# Designing a minibinder for S-adenosylmethionine decarboxylase

The target was a bacterial S-adenosylmethionine decarboxylase proenzyme.

Target sequence: MKAIGTHLVVDAWESPAELLNDPECIRGALMDAVSVGGATLIDLCVHQFSPHGVTATATLAESHIALHTWPEHGYFAADLFFCGAGNPRKALEFLTQVLQAKQAKITTLTRGFEPMARPEDSSRWRPESQAVPAG

Starting minibinder: NPDNEVLTSAELFESYVRSQTREIAAERGLTGDAAAYDAIYARSERARRATIRRYSPEGRRRRRRRQ

The predicted pose of the binder on its target:
Amino acid sequence: MKAIGTHLVVDAWESPAELLNDPECIRGALMDAVSVGGATLIDLCVHQFSPHGVTATATLAESHIALHTWPEHGYFAADLFFCGAGNPRKALEFLTQVLQAKQAKITTLTRGFEPMARPEDSSRWRPESQAVPAG
Amino acid sequence: NPDNEVLTSAELFESYVRSQTREIAAERGLTGDAAAYDAIYARSERARRATIRRYSPEGRRRRRRRQ
């Protein structure tokens, strides 16, 4: 199966609170990360929460970047999904470094059109219409 | 888990600079030219460090004072 794109999920630790709680810093970092990653920015929404925290979403021709910060923990979570040309890893590395994270965990997800086999056991609710044969 | 990586800031920096260097070398038709690779790497490293400094809290304060 061919992957339809690269999806990176990121935990980043020990970033300065001053950067993480600055919506213009987050906006600029995302604009630059999109450029560095070779993607095309369509729209960028940045929202600052009270008393702390910034959520930002970048819609790309190639899918998206989403990010939320917890300045009080020096932490941010992000996901970068590029379904076309471009290099989301390069965008991610740029973003984590300009936000000054000391450590990051990167999880790479495969996305595709073909479903995978289900696990054998499922804790699903049973349909009520299941009849029991008479003995 | 091979799908998970935990990286320090130094490892992220080197990974980026190496990737940037390979891209630039390929764009210029210089793939496999060791001297060109080293020169591009050194320039990429300097540019990246300058960008990181510009985003630092100190770098941000300097820009505000100039305004």
């Amino acid at each position: 199966m061919k992957a339809i794109g690269t999806h990176l999920v990121v935990d980043a630790w020990e970033s300065p609170a001053e950067l993480l709680n600055d919506p213009e810093c987050i906006r600029g970092a995302l604009m630059d990360a999109v450029s560095v990653g070779g993607a095309t920015l369509i729209d960028l929404c940045v929202h600052q929460f009270s008393p702390h925290g910034v959520t930002a979403t970048a819609t790309l021709a190639e899918s998206h970047i989403a990010l939320h910060t917890w300045p009080e923990h020096g932490y941010f979570a992000a996901d970068l999904f590029f379904c076309g040309a471009g290099n989301p890893r390069k965008a991610l590395e740029f973003l984590t470094q300009v936000l000054q994270a000391k450590q990051a965990k990167i999880t790479t997800l495969t996305r595709g059109f073909e479903p995978m086999a289900r696990p054998e056991d499922s804790s699903r609710w049973r349909p009520e219409s299941q009849a029991v044969p008479a003995g | 888990n091979p799908d998970n990586e935990v990286l320090t800031s130094a490892e992220l920096f080197e990974s980026y600079v190496r990737s940037q260097t390979r891209e630039i070398a390929a764009e210029r038709g210089l793939t496999g030219d060791a001297a060109a690779y080293d020169a591009i790497y050194a320039r990429s490293e300097r540019a990246r460090r300058a960008t990181i400094r510009r985003y630092s809290p100190e770098g941000r304060r300097r820009r505000r004072r100039r305004q």

Every structure and binding outcome described here was computed, with no affinity measurements behind it.

## The N-terminal strand and flanking helices

When E5->Y was put into the binder in round 1, predicted affinity fell below that of the starting design, the template for these early rounds. Binder E5 had formed a salt bridge with target R89 and a backbone hydrogen bond with target I106. The tyrosine kept neither and only grazed target A104 and K105. Binder D3 also lost its backbone bond to target T108, suggesting that this end of the strand sat less well.

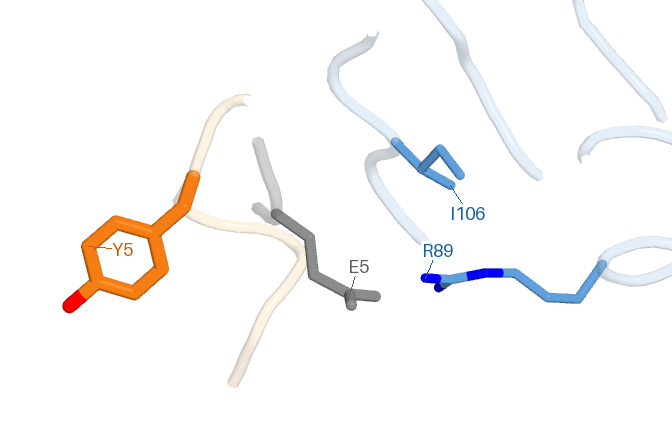
E5->Y beside target R89 and I106, with the old side chain in gray, the new one in orange and target residues in blue. Each close-up shows one of several predicted models, with close polar atoms joined by dashes; a bond that most other predictions lack is treated as absent in the text.

Following Q20->N, R48->K and R61->S in round 2, the target was predicted to be bound about as well as by the template, which was retained. In the first helix, N20 still hydrogen-bonded to target K90. In the second, K48 lay against target F94 and Q97 but lacked the arginine's hydrogen bonds to Q97 and the E93 backbone. In the third, S61 gave up a salt bridge with target E18. Those lost polar contacts seemed dispensable in this combination.

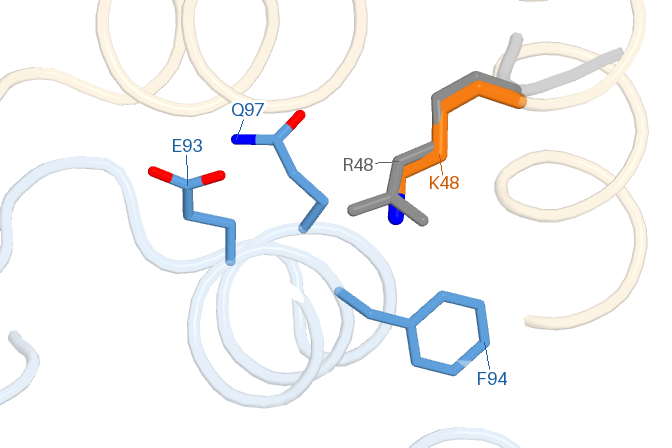
R48->K with target E93, F94 and Q97.

In round 3, D3->H left predicted affinity essentially unchanged and was not kept. This loop residue held target T108 through a backbone hydrogen bond, which histidine made just as aspartate had.

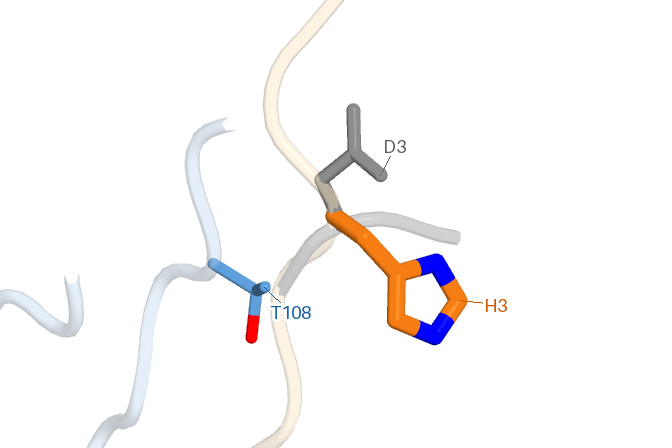
D3->H beside target T108.

Round 4 combined V6->F, L7->A and E23->P, and the set appeared to hurt predicted binding badly. The complex could no longer be modelled reliably. In the template, V6 had rested against target Q103 and K105, L7 had paired its backbone with target A104, and E23 had formed a salt bridge with target K90. Proline could have disrupted the first helix and either strand replacement could have upset the pairing, but the effects could not be separated.

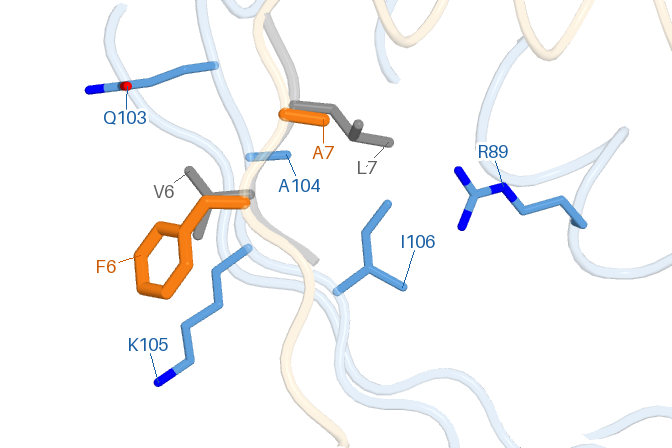
L7->A and V6->F with target R89, Q103, A104, K105 and I106.

## The second helix, the strand and the K90 patch

As a result of L7->H, Y55->R and S56->N in round 5, predicted affinity dropped sharply, again without a dependable placement of the binder. Y55, at the end of the second helix, had covered target G28, A29 and V98 and hydrogen-bonded to D32 and the G28 backbone. S56, in the adjoining loop, had only brushed target L19 and Q100. This round shared a change at L7 with the previous one, which made that position a suspect.

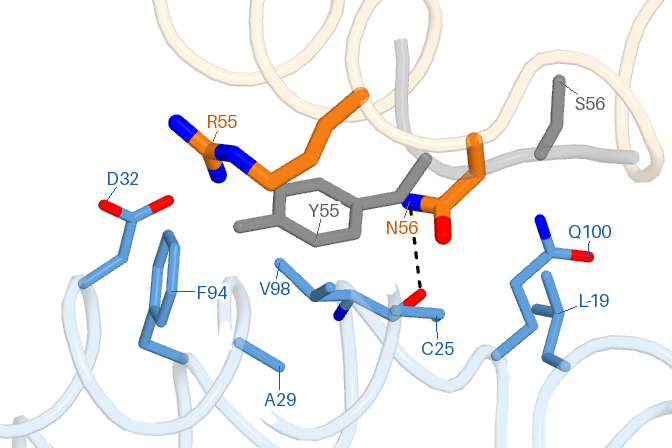
Y55->R and S56->N with target L19, C25, A29, D32, F94, V98 and Q100.

For Y55->W in round 6, the binding outlook was computed to be neutral, and the template stood. Tryptophan covered the same target patch and also reached C25, but lost both of the tyrosine's hydrogen bonds. A different aromatic ring evidently fitted here without them.

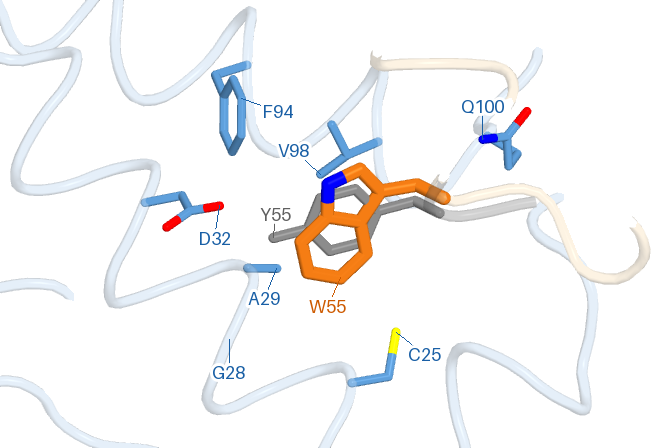
Y55->W with target C25, G28, A29, D32, F94, V98 and Q100.

With E23->R in the binder in round 7, predicted affinity fell. The glutamate had paired with target K90, whereas arginine placed a positive charge beside that lysine. Trading attraction for repulsion was the likely cause, particularly as no other contacts changed.

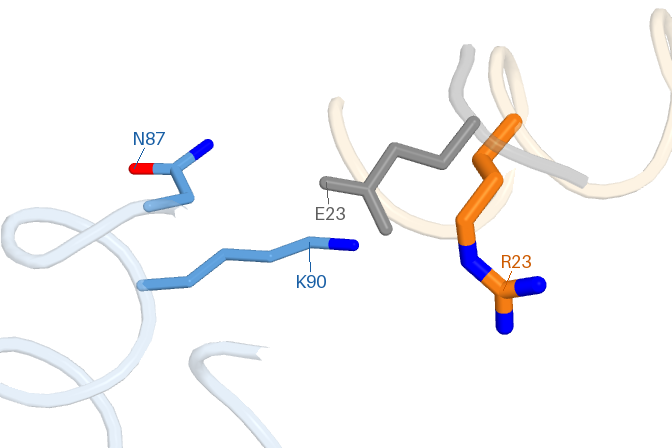
E23->R near target N87 and K90.

After Y55->E in round 8, the target was expected to be bound about as well as before, so the template was unchanged. Glutamate abandoned the tyrosine's contacts and merely skimmed target Q100. Meanwhile, binder Y16 gained contact with target F94, binder R48 settled against target Q97, and binder S19 hydrogen-bonded to target N87. These gains may have compensated, but Y55 seemed less important than its snug fit had implied.

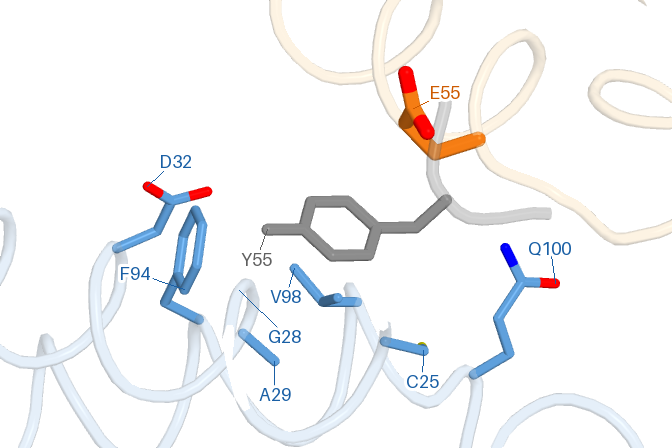
Y55->E with target C25, G28, A29, D32, F94, V98 and Q100.

In round 9, L7->G lowered predicted affinity drastically and left no trustworthy model of the complex. L7's hydrogen bond to target A104 used only the backbone, so glycine could in principle have made it. Presumably the leucine side chain helped hold the strand in position, and glycine's flexibility may have added to the damage. This replacement alone reproduced the collapse of rounds 4 and 5, where alanine and histidine had occupied the position.

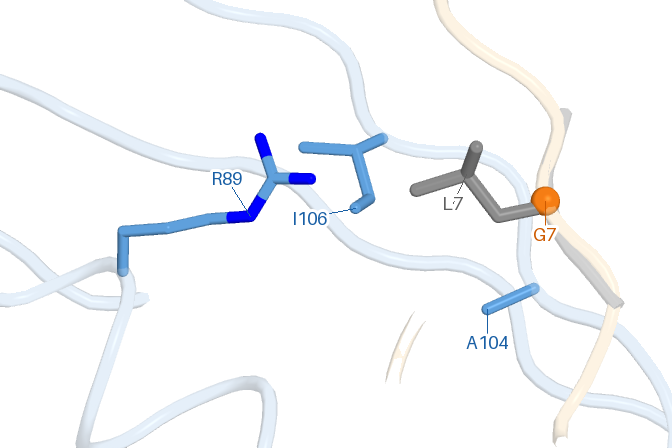
L7->G near target R89, A104 and I106.

D3->Y, in round 10, looked neutral for predicted binding and was set aside. Like histidine, tyrosine preserved the backbone bond to target T108, reinforcing the impression that this side chain mattered little.

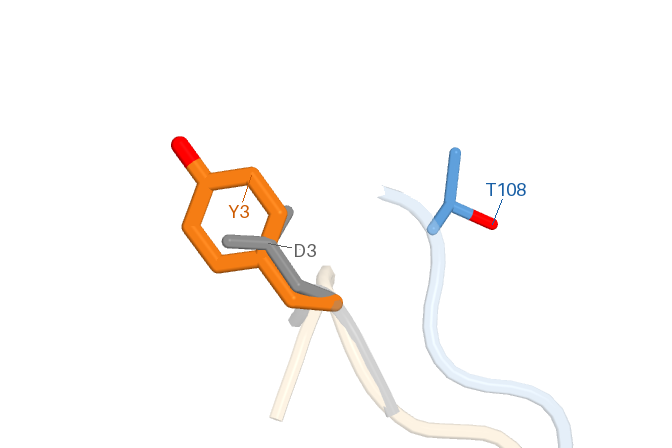
D3->Y beside target T108.

## The face over target E93, F94 and Q97

As a result of Y16->R in round 11, predicted affinity decreased. Y16, in the first helix, had lain across target V36, K90 and E93. Arginine still touched K90 and E93 but brought its charge close to the lysine, and binder Q20 lost its hydrogen bond to K90. As at position 23, repulsion was a plausible explanation.

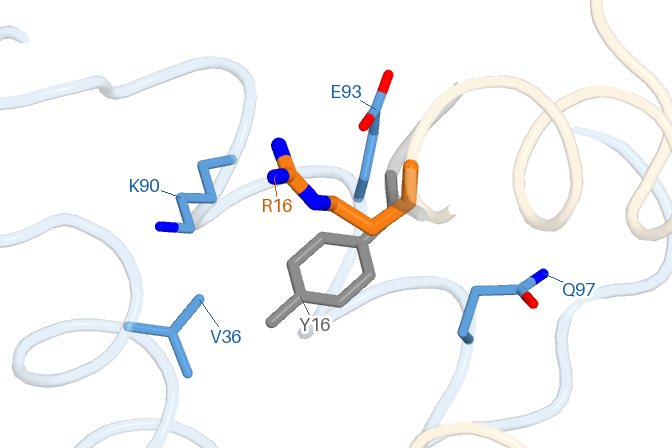
Y16->R with target V36, K90, E93 and Q97.

The predicted outlook for Y16->M in round 12 was neutral, and tyrosine stayed. Methionine rested against target E93 and F94, giving up V36 and K90. The bond from binder Q20 to target K90 disappeared here too, so its loss was unlikely to explain the arginine result. An uncharged, hydrophobic side chain apparently sufficed at position 16.

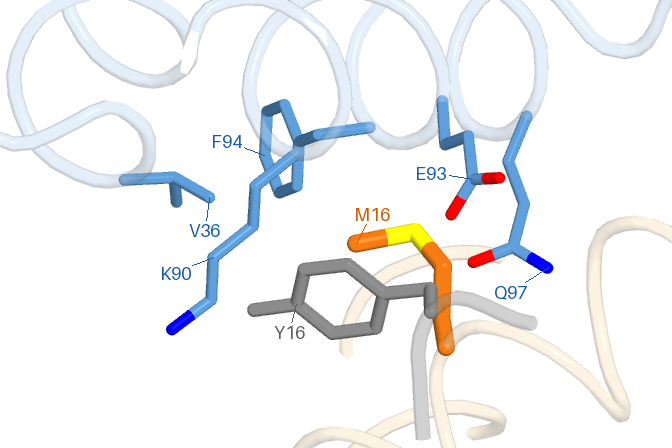
Y16->M with target V36, K90, E93, F94 and Q97.

When L12->I went into the first helix in round 13, predicted affinity rose, and this design became the template. Leucine had touched target Q97, while isoleucine contacted both E93 and Q97. Nearby, binder Y16 gained contact with target F94 and Q97, and binder R48 exchanged its hydrogen bond to Q97 for close packing. Branching nearer the backbone probably let the two helical surfaces fit more closely.

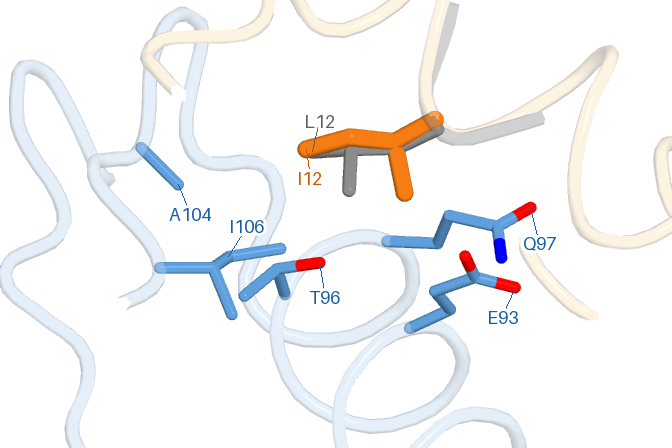
L12->I with target E93, T96, Q97, A104 and I106.

Following S9->E, F13->L and T51->A in round 14, the target was predicted to be bound far worse than by the new template. At the start of the first helix, E9 kept the backbone bond to target K102 and even added a salt bridge to it. L13, like the phenylalanine, made only glancing contact with target Q97. In the second helix, A51 lost the threonine's contact with target F94, and binder Y16 also let go of target Q97. These modest changes did not account for so large a drop.

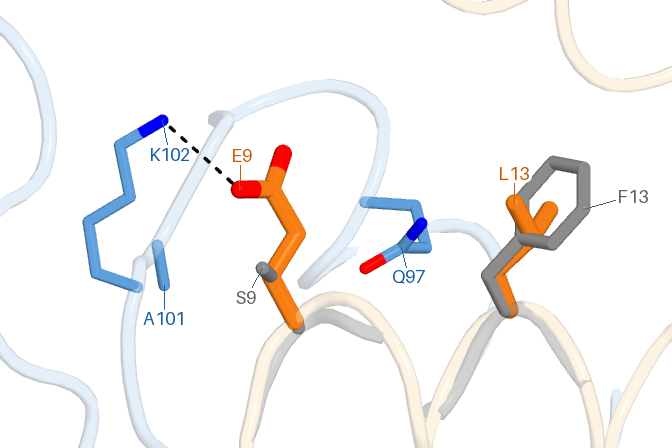
S9->E and F13->L near target Q97, A101 and K102.

Together, S9->K, R48->L and I52->V raised predicted affinity in round 15, and all were carried into the next template. K9 kept its contacts with target K102 and added a backbone hydrogen bond to Q97. In the second helix, L48 stayed against target Q97 but left F94, while V52 lay against Q97 and Q100, losing the isoleucine's backbone bond to the latter. Binder F13 also closed in on target Q97. A better fit around that glutamine was a reasonable interpretation, though no single replacement could be credited.

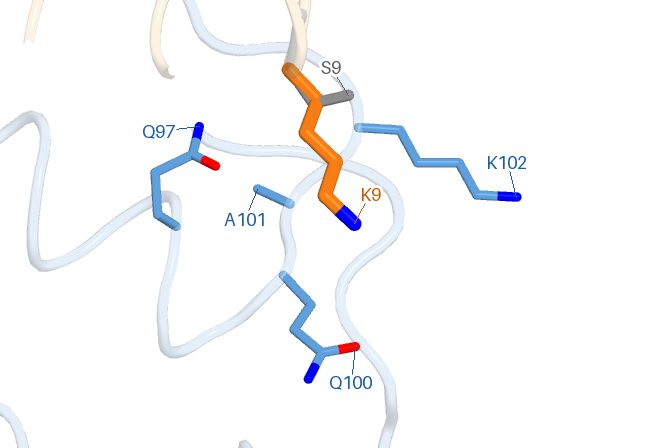
S9->K with target Q97, Q100, A101 and K102.

## Around target R89 and K90

E5->R, in round 16, appeared neutral for predicted binding and was not adopted. Like tyrosine in round 1, arginine lost the salt bridge to target R89 and the backbone bond to I106, only grazing A104 and K105. Those losses therefore did not always carry a penalty. The improved template may have been more forgiving, but the contacts did not settle why the two replacements differed.

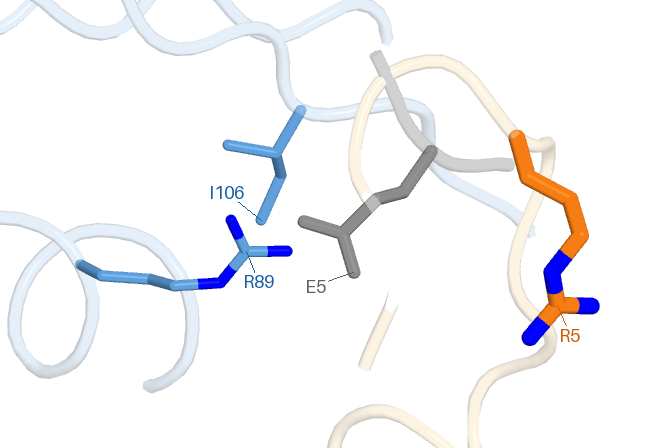
E5->R beside target R89 and I106.

With E5->R, F13->A and T51->A in round 17, predicted affinity held, as did the template. R5 again made little contact, but binder D3 took over the salt bridge with target R89. A13 barely reached target Q97, whereas A51 still touched target F94. Both alanines were tolerated in this setting, which argued against blaming T51->A alone for round 14.

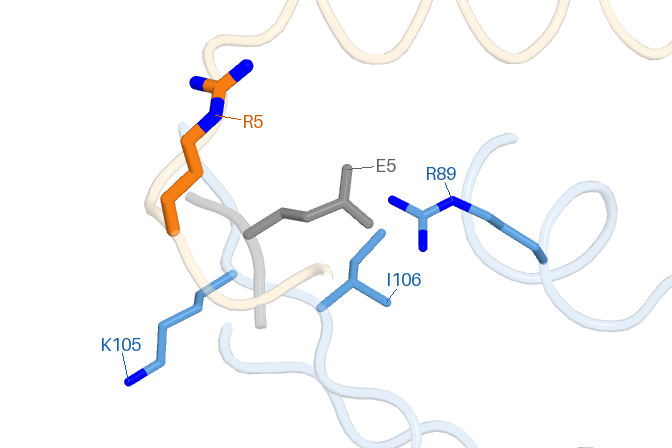
E5->R with target R89, K105 and I106.

For N1->P, E5->R and F13->A in round 18, the computed outlook was again neutral, and none was kept. The terminal asparagine had made no stable contact, and proline only brushed target R89 and E93. R5 and A13 remained loosely engaged, while binder D3 again paired with target R89. The N-terminus seemed able to rearrange and supply another acidic partner.

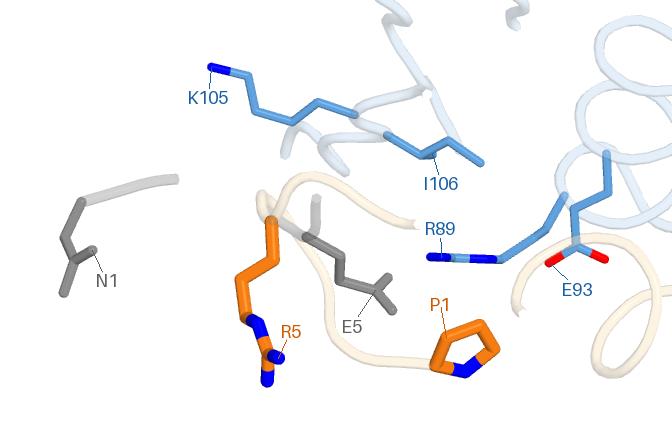
E5->R and N1->P with target R89, E93, K105 and I106.

When Q20->A was introduced in round 19, predicted affinity stayed level, and the template remained. Alanine lost the glutamine's hydrogen bond and most of its contact with target K90, while binder S19 gained a bond to target N87. Salt bridges from binder R61 and R64 to target E18 and D22 also vanished, suggesting that they too contributed little.

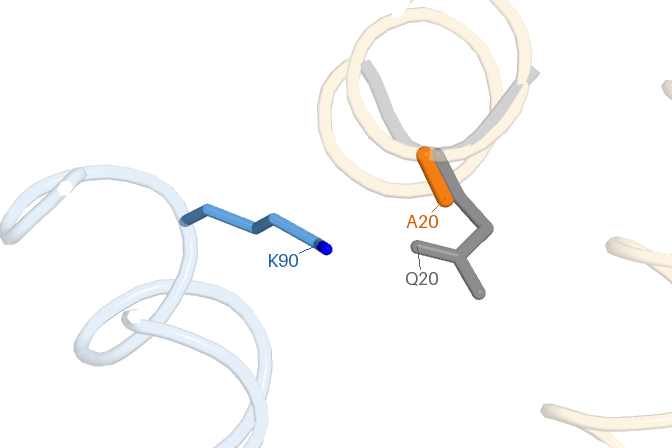
Q20->A beside target K90.

## The complex and the target's preferences

The best design was the template from round 15, carrying S9->K, L12->I, R48->L and I52->V. Its interface was modelled with confidence, and it was predicted to bind far better than the starting design.

Final minibinder: NPDNEVLTKAEIFESYVRSQTREIAAERGLTGDAAAYDAIYARSERALRATVRRYSPEGRRRRRRRQ

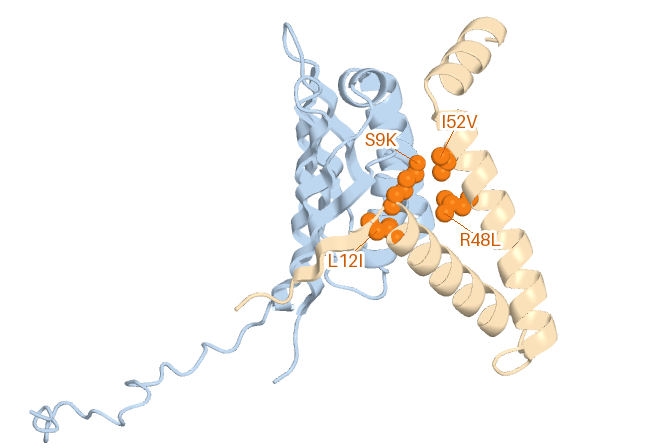
The whole final complex, with the target in pale blue, the binder in pale orange and side chains that differ from the start as orange spheres.

The predictions favored a binder that paired its backbone with the target strand from K102 to T108 and fitted two helices over target E93, F94 and Q97. Leucine at binder position 7 appeared critical, since every design that replaced it lost its predicted fit. On the helical face, the models preferred isoleucine at 12 and, as a group, lysine at 9, leucine at 48 and valine at 52. Position 16 accepted tyrosine or methionine.

Near target K90, the predictions favored glutamate at binder position 23 and disfavored arginine at either 16 or 23. They also argued against tyrosine at 5 and the combination of E9, L13 and A51, despite its extra salt bridge. Binder positions 3, 20 and 55 were more permissive, as were the third helix's salt bridges. The predictions pointed to preserving the strand anchor, fitting closely around target Q97 and keeping positive charge away from target K90.